# Mutating a minibinder against a VRR-NUC domain-containing protein

The target, a VRR-NUC domain-containing protein: MLDDEPMIELEGDRKKGKVEKRKLLERDIENAVCKYARDRYGMKAEKFTSPGRRAVPDRLFTVPCRRQGGFLFFIEFKAPGKKPTEKQERDHEERRQMGCKVFVVDDIDRGKKIVDAMYAFASEL

The starting binder, 84 residues long: SLKEKIEEFKKEFKEVSSDKAERDFVDNSLQKLLEKAESEGDDSMPEDLMGIIFAILEMVKNEKDEDEKEFLKKVLLELIFPPF

The two are predicted to dock like this:
């Protein structure tokens, strides 16, 4: 049960491997993916909050789309290896049942691939 | 026709998935899409969705890394999650 990966200092640590191991924070992944979406595709990637409902996805992405109605999707960001809580999973499923697209991302490259896929998806509309 | 596109997608999806649960989900989800089009007498949105998911399926077929291929399949499955 090393969900949070105790890489922090137990390594033999300062000797050699310390410099090569850096734990990404959820915020680092979120910032990188949001920047990519904005810079590459002109998307909006805004923090999503809902008063009274804390389990909502972290970010709402708006894709430039010429079709009426627009195209939106959500990403819940996690630190590497972390999963949504049960409350988050329930919220995600409720949104999916209403027709929304919701993804969970704990890796920068996969987040970029979702952004690429969503842009391609919206461009086919 | 929409029915023809759905059958072609099902055929091509089998090339990237041997998982019965994934195949059944795709089959059932696309059947619901077809039923929606028939019930409403309008296949414009379903036709647009089919074009989109074919584009994503092409990404899956071209991906060589098995972990990334599985990830892209999950993205595709999320896109066809009803309701539409």
């Amino acid at each position: 049960m090393l969900d949070d990966e105790p890489m922090i200092e137990l390594e033999g640590d300062r000797k050699k491997g310390k410099v090569e191991k850096r734990k990404l924070l959820e915020r680092d992944i979120e910032n990188a993916v949001c920047k990519y979406a904005r810079d590459r595709y002109g998307m909006k990637a805004e923090k999503f909050t809902s008063p009274g409902r804390r389990a909502v996805p972290d970010r709402l992405f708006t894709v430039p789309c010429r079709r009426q109605g627009g195209f939106l999707f959500f990403i819940e960001f996690k630190a590497p290896g972390k999963k949504p809580t049960e409350k988050q999973e329930r919220d995600h499923e409720e949104r999916r049942q209403m027709g929304c697209k919701v993804f969970v991302v704990d890796d920068i490259d996969r987040g970029k691939k979702i952004v690429d896929a969503m842009y391609a998806f919206a461009s086919e509309l | 026709s929409l029915k023809e596109k759905i059958e072609e997608f099902k055929k091509e999806f089998k090339e990237v998935s041997s998982d019965k649960a994934e195949r059944d989900f795709v089959d059932n989800s696309l059947q619901k899409l077809l039923e929606k089009a028939e019930s409403e007498g309008d296949d414009s949105m379903p036709e647009d969705l089919m074009g989109i998911i074919f584009a994503i399926l092409e990404m899956v077929k071209n991906e060589k890394d098995e972990d990334e291929k599985e990830f892209l399949k999950k993205v595709l499955l999320e896109l066809i999650f009803p309701p539409f």

The site on the target combined helices, loops and a strand running through K101, V102 and F103. Its hydrophobic residues included F103, I114, A117, M118, A120, F121 and L125. Its charged residues included basic R67, R96, K101, R110 and K113, and acidic E93, D109 and E124.

All structures and binding outcomes here were predicted computationally, and none was measured. Each candidate was made from, and compared with, the best design so far, which I call the template.

## 1. V75S

The first mutation put a small polar serine in place of V75, in binder helix 4. The starting binder had no reliable placement on the target, so the valine's contacts were unknown. With V75S, the binder was predicted to bind more loosely. It could not be placed reliably either, leaving no contacts to explain the result, and the start remained the template.

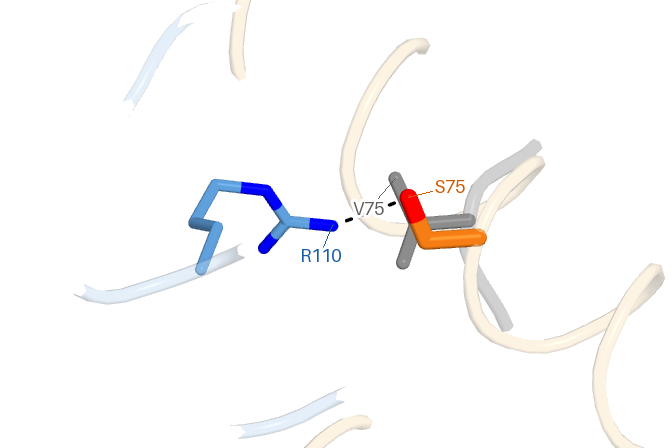
V75S near target R110, with the old binder laid onto the new pose; in close-ups the old side chain is gray, the new one orange and target residues blue. In every panel, a dashed line is a polar contact in that particular model; some don't hold up in repeat predictions, and the text doesn't count them.

## 2. D48R and P83I

This candidate reversed the charge of D48 in binder helix 3 and replaced P83 in the binder's terminal loop. Neither had known contacts. Predicted recognition of the target was better, and this became the template.

Binder R48 lay against target E124, forming a salt bridge and a hydrogen bond to its backbone, while I83 found no consistent partner. A positive side chain plausibly suits that glutamate better than a negative one, but neither mutation was tested alone.

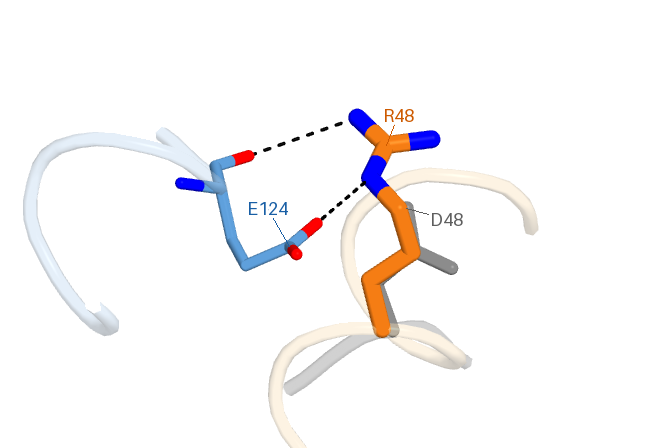
D48R beside target E124, with the old binder laid onto the new pose.

## 3. D67Y

Tyrosine replaced D67 in binder helix 4, whose backbone hydrogen-bonded to target R110. The prediction amounted to a large setback, with no dependable binding geometry. A backbone bond does not itself require aspartate, so the cause may have been the added bulk or the loss of negative charge near R110.

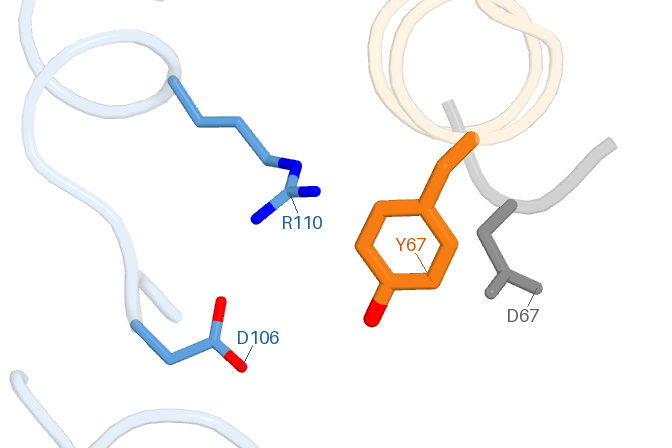
D67Y with target D106 and R110.

## 4. F71L

F71, in binder helix 4, rested against target R110 and I114 and was changed to leucine. This seemed to hurt predicted binding badly, and the binder's position became uncertain. Leucine is also hydrophobic, which suggests that the ring's size and flat face mattered.

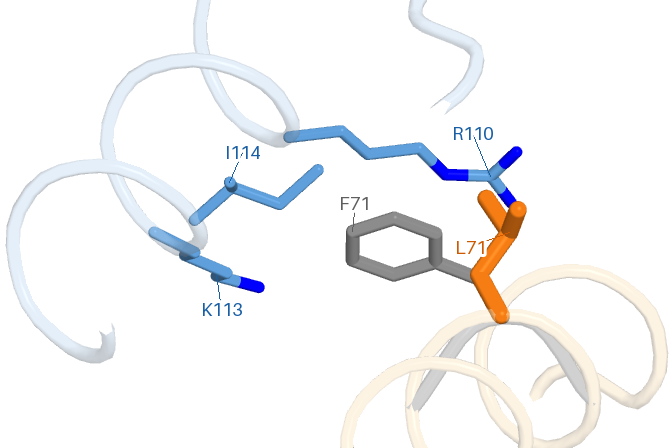
F71L laid onto the template's pose, with target R110, K113 and I114.

## 5. L49I

L49, in binder helix 3, touched target F121 and L125 and was swapped for its isomer, isoleucine. The modelled association was about as strong as the template's. I49 kept F121 but lost L125, so a similarly sized hydrophobic residue apparently sufficed. The template kept leucine.

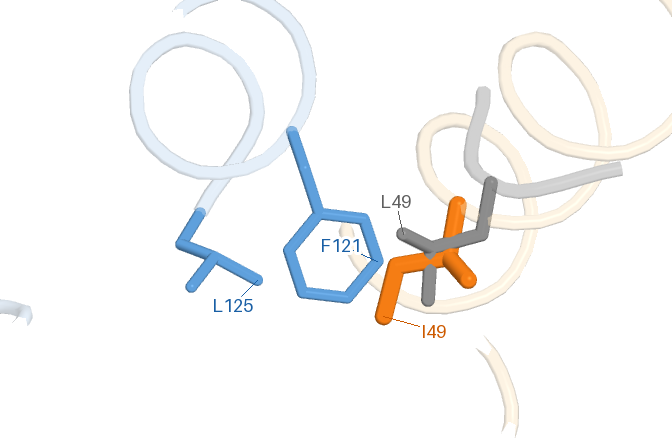
L49I with target F121 and L125.

## 6. M45F and V75K

Binder M45, in helix 3, leaned on target L125, while V75 only grazed target F103, I114 and A117. With phenylalanine and lysine in their places, the binder was expected to bind far more loosely and had no trustworthy placement. Lysine may have forced a charge into a hydrophobic patch, or the rigid ring may have fitted worse than flexible methionine.

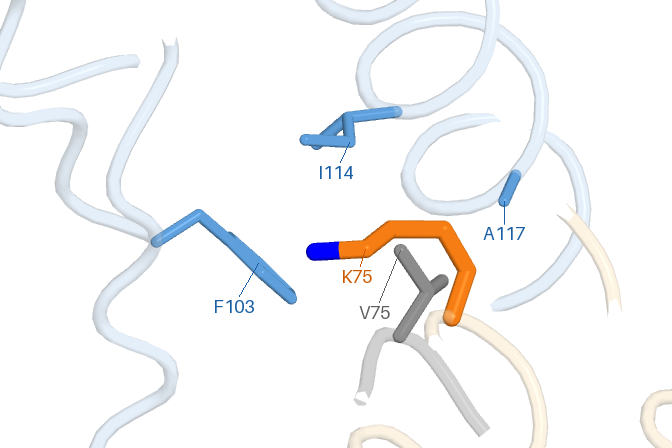
V75K with target F103, I114 and A117.

## 7. R48T and F81E

Threonine replaced binder R48, the partner of target E124. Glutamate replaced binder loop residue F81, which lay against target R96 and Q97 and hydrogen-bonded through its backbone to K101. Computed recognition was far poorer, with no settled pose. Losing either the salt bridge or the ring's packing could have been responsible.

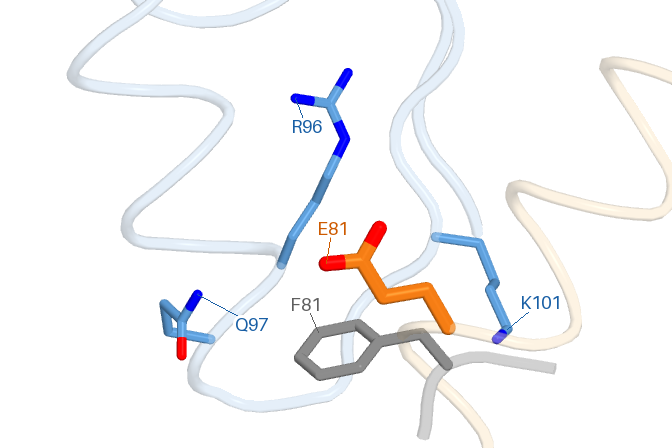
F81E with target R96, Q97 and K101.

## 8. L79Y

L79, in binder helix 4, contacted target M118 and F121, and its backbone hydrogen-bonded to K101. Tyrosine here was a major predicted setback. The complex could no longer be modelled with confidence, perhaps because a larger ring with a polar tip did not fit this hydrophobic spot.

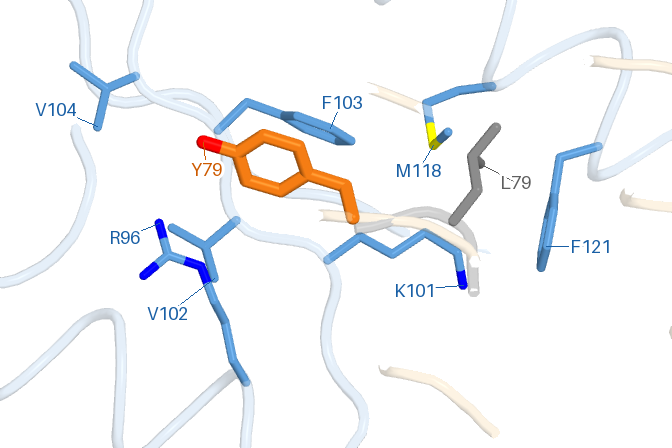
L79Y among target residues including K101, F103, M118 and F121.

## 9. F81R

Binder F81, still against target R96 and Q97, was changed to arginine. This appeared to help predicted binding greatly, and the candidate became the template.

R81 kept the backbone bond to target K101 and the packing against R96, despite their like charges. Binder I83 now reached target F121 and L125, and binder R48 came close to another positive residue, target R67. Hydrogen bonds from binder E78 to target V102 and from binder L79 to target K101 were lost. The loop may have settled more favorably, but these mixed changes do not fully explain the gain.

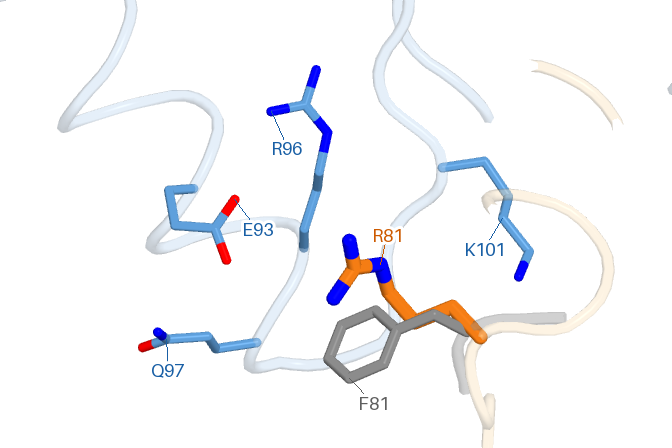
F81R with target E93, R96, Q97 and K101.

## 10. E68Q

E68, in binder helix 4, formed salt bridges with target R110 and K113. Glutamine preserved its shape but removed its charge. The modelled association was far weaker than the template's. Q68 only brushed those two residues, pointing to charge pairing as the glutamate's main contribution.

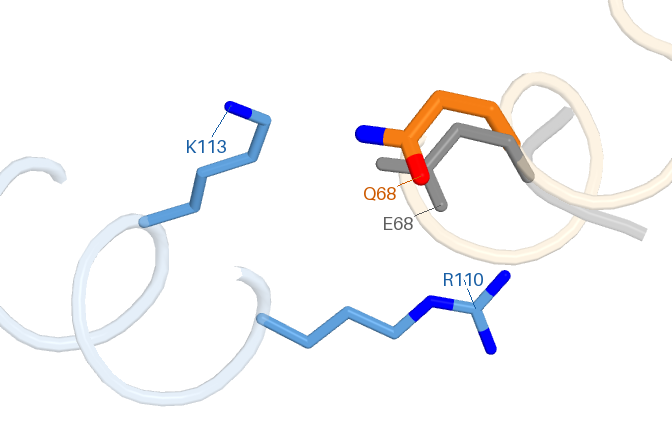
E68Q with target R110 and K113.

## 11. D67W and I83Y

Aromatic residues replaced binder D67, whose backbone bonded to target R110, and binder I83, which touched target F121 and L125. This candidate was predicted to bind much more loosely, with no reliable orientation. The result echoed D67Y, consistent with position 67 disfavoring large rings, although I83Y may also have contributed.

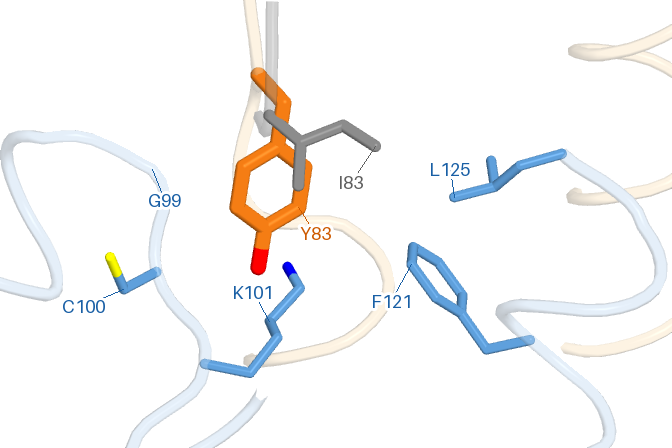
I83Y laid onto the template's pose, with target G99, C100, K101, F121 and L125.

## 12. V75F and P82Y

Binder V75 made only light contact with target I114 and A117, as did binder loop residue P82 with target G99. With both made aromatic, predicted recognition was much poorer and the pose was uncertain. Light contact need not mean spare room, and either ring might have crowded the interface.

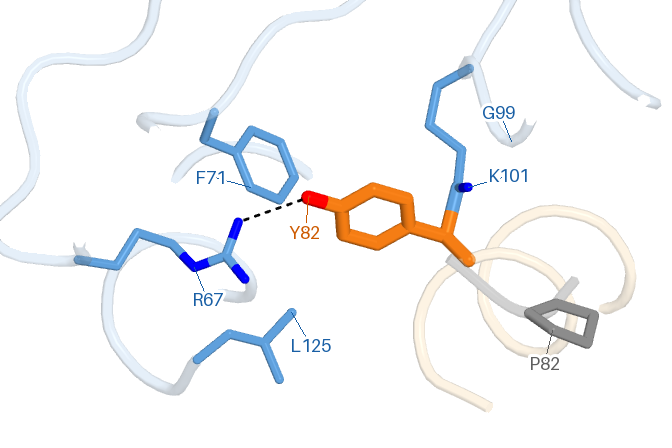
P82Y with the target's R67, F71, G99, K101 and L125.

## 13. P82Q

Binder P82, which just skimmed target G99, was changed on its own to glutamine. This seemed to damage computed binding severely, leaving no clear placement. So slight a contact hardly explains the loss. Proline restricts the backbone and may have held the loop in a useful shape.

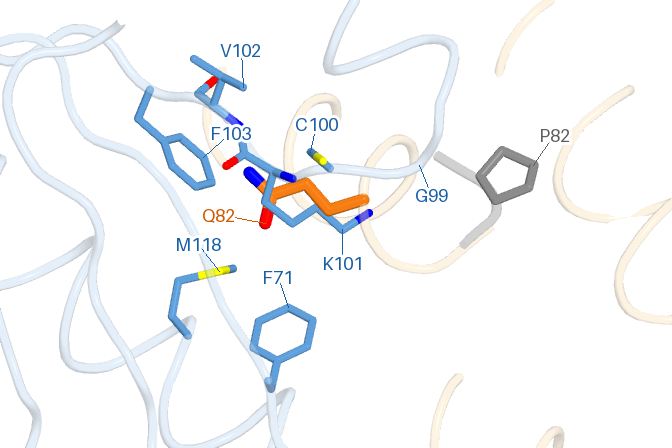
P82Q laid onto the template's pose, with target residues including G99, C100 and K101.

## 14. R48I

Isoleucine replaced binder R48, which lay against target R67 and held E124 through a salt bridge and a hydrogen bond. The predicted association was far weaker, and its geometry was unresolved. An isoleucine side chain can make neither polar interaction, a likely cause that also fits the candidate containing R48T.

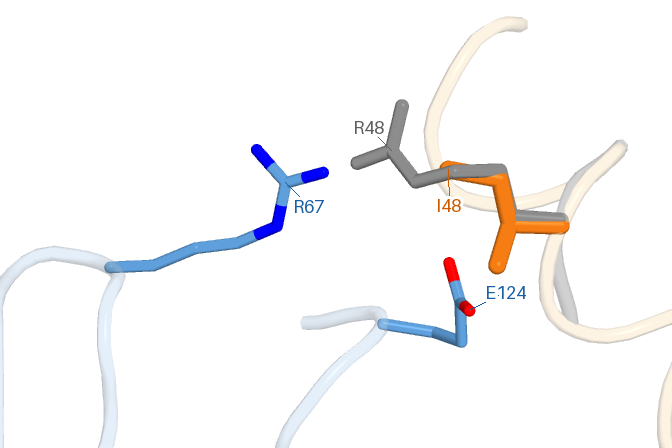
R48I laid onto the template's pose, with target R67 and E124.

## 15. I52V

I52, in binder helix 3, touched target E124, and valine shortened it by one carbon. The binder was predicted to bind far more tightly, and the mutation was carried forward.

V52 contacted target A120 and F121 as well as E124. Binder L49 also reached E124, and binder L79 regained its backbone bond to target K101, though binder E68 drew near the like-charged target D109. The smaller side chain probably let the helix sit closer.

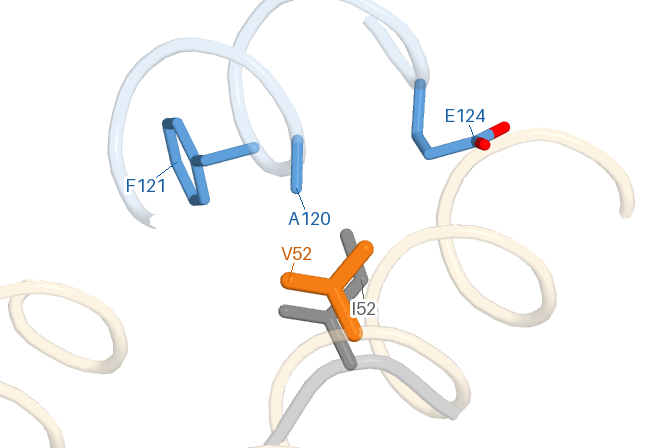
I52V with target A120, F121 and E124.

## 16. F71Q and R81N

Polar amides replaced binder F71, which now rested on target R110, K113 and I114, and binder R81, which engaged target R96 and K101. Modelled recognition was far poorer, with no credible pose. Given F71L, losing the ring is a reasonable suspect, but the effect of R81N cannot be separated out.

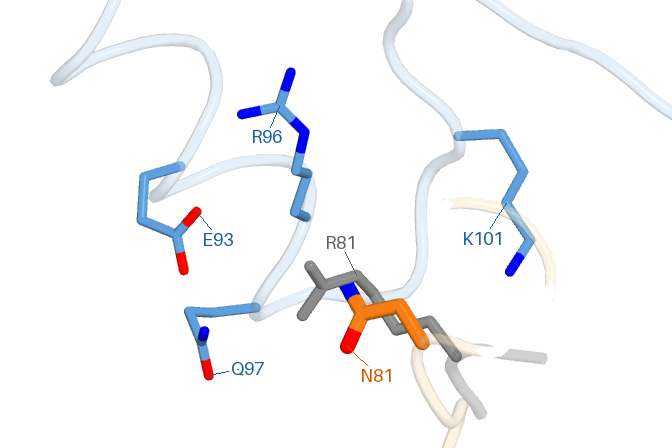
R81N with target E93, R96, Q97 and K101.

## 17. V52M

Binder V52, nestled against target A120, F121 and E124, was lengthened to methionine. The computed result was a large setback. M52 kept A120 and F121 but lost E124. Binder L49 also lost target E124 and L125, and binder R48 no longer packed against target R67. The longer side chain probably propped helix 3 away, consistent with valine outranking isoleucine.

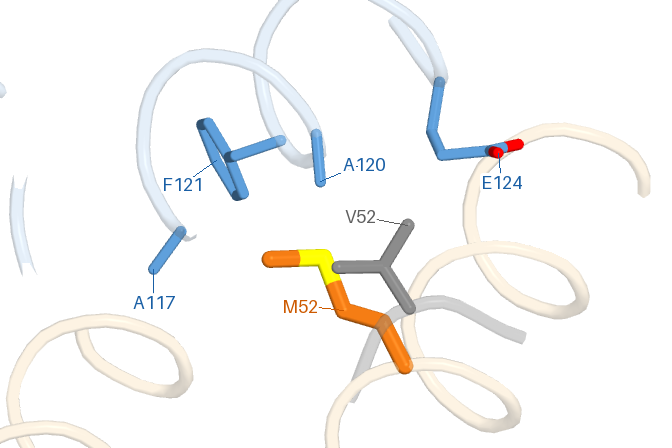
V52M with target A117, A120, F121 and E124.

## 18. L49S

Serine replaced binder L49, which by now contacted target F121, E124 and L125. This appeared to hurt predicted binding greatly. S49 scarcely reached those residues and binder I83 lost target L125, although binder E78 gained packing against target K101. Since isoleucine had been tolerated, the missing hydrophobic bulk was the likely cause.

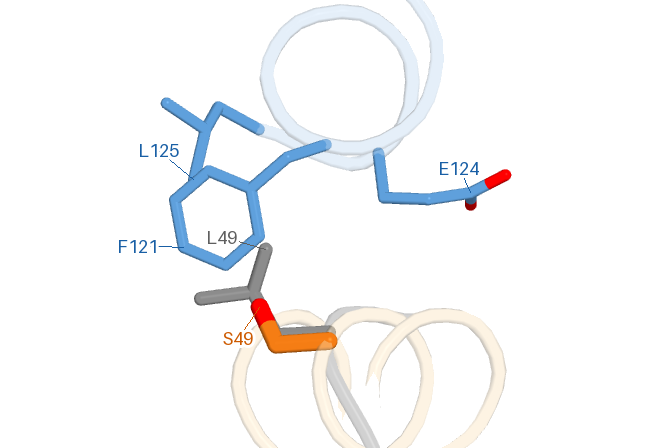
L49S with target F121, E124 and L125.

## 19. R81Y

Binder R81, lying against target R96 with its backbone bonded to K101, was changed to tyrosine. The association was predicted to be far weaker than the template's. Y81 kept both contacts and added target Q97, as phenylalanine had, while binder I83 lost target L125. An aromatic residue here may position the loop less favorably than arginine does.

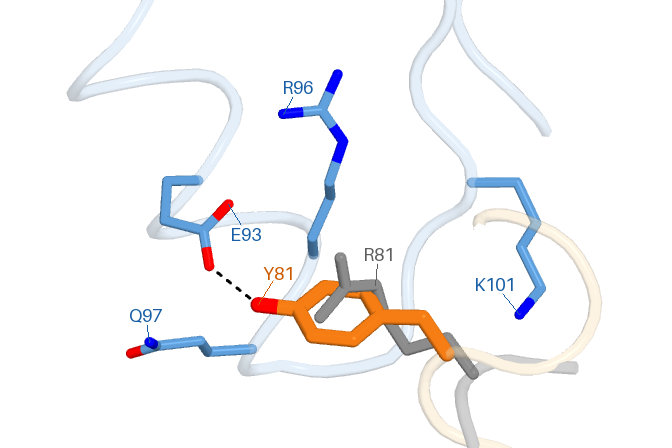
R81Y with target E93, R96, Q97 and K101.

## The best design and what the predictions favor

Candidate 15, carrying D48R, I52V, F81R and P83I, was the best overall. It ranked far above the start and had a confidently predicted interface.

Its sequence: SLKEKIEEFKKEFKEVSSDKAERDFVDNSLQKLLEKAESEGDDSMPERLMGVIFAILEMVKNEKDEDEKEFLKKVLLELIRPIF

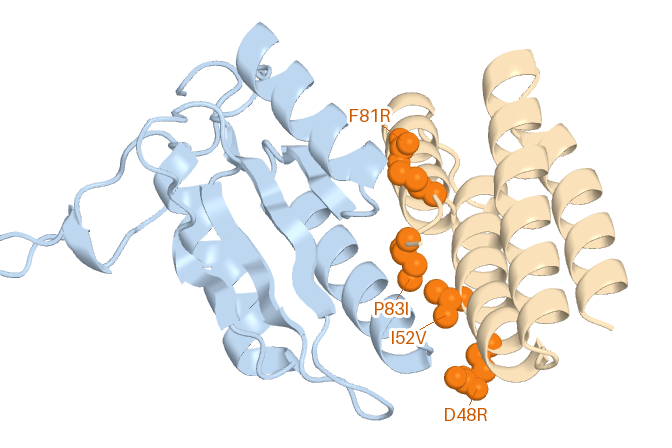
The whole final complex, with the target pale blue, the binder pale orange and side chains that differ from the start as orange spheres.

On binder helix 3, the predictions favor arginine at 48 to pair with target E124, leucine or isoleucine at 49 against target F121, and a compact valine at 52. Binder M45 adds contact with target L125.

On binder helix 4, they favor aspartate at 67, glutamate at 68 and phenylalanine at 71, together meeting target R110, K113 and I114. Leucine suits position 79 beside target F121. Binder E78, never varied, forms a salt bridge with target R96, and the backbones of binder residues 78, 79 and 81 hydrogen-bond to target K101. In the binder's loop, arginine is preferred at 81 and proline at 82, with I83 covering target F121 and L125.

The predictions argue against neutralizing binder positions 48 or 68, shrinking 49 or 71, lengthening 52, or placing aromatic rings at 67, 79 or 81. They also support keeping valine at 75, though its larger replacements were only tested alongside other mutations.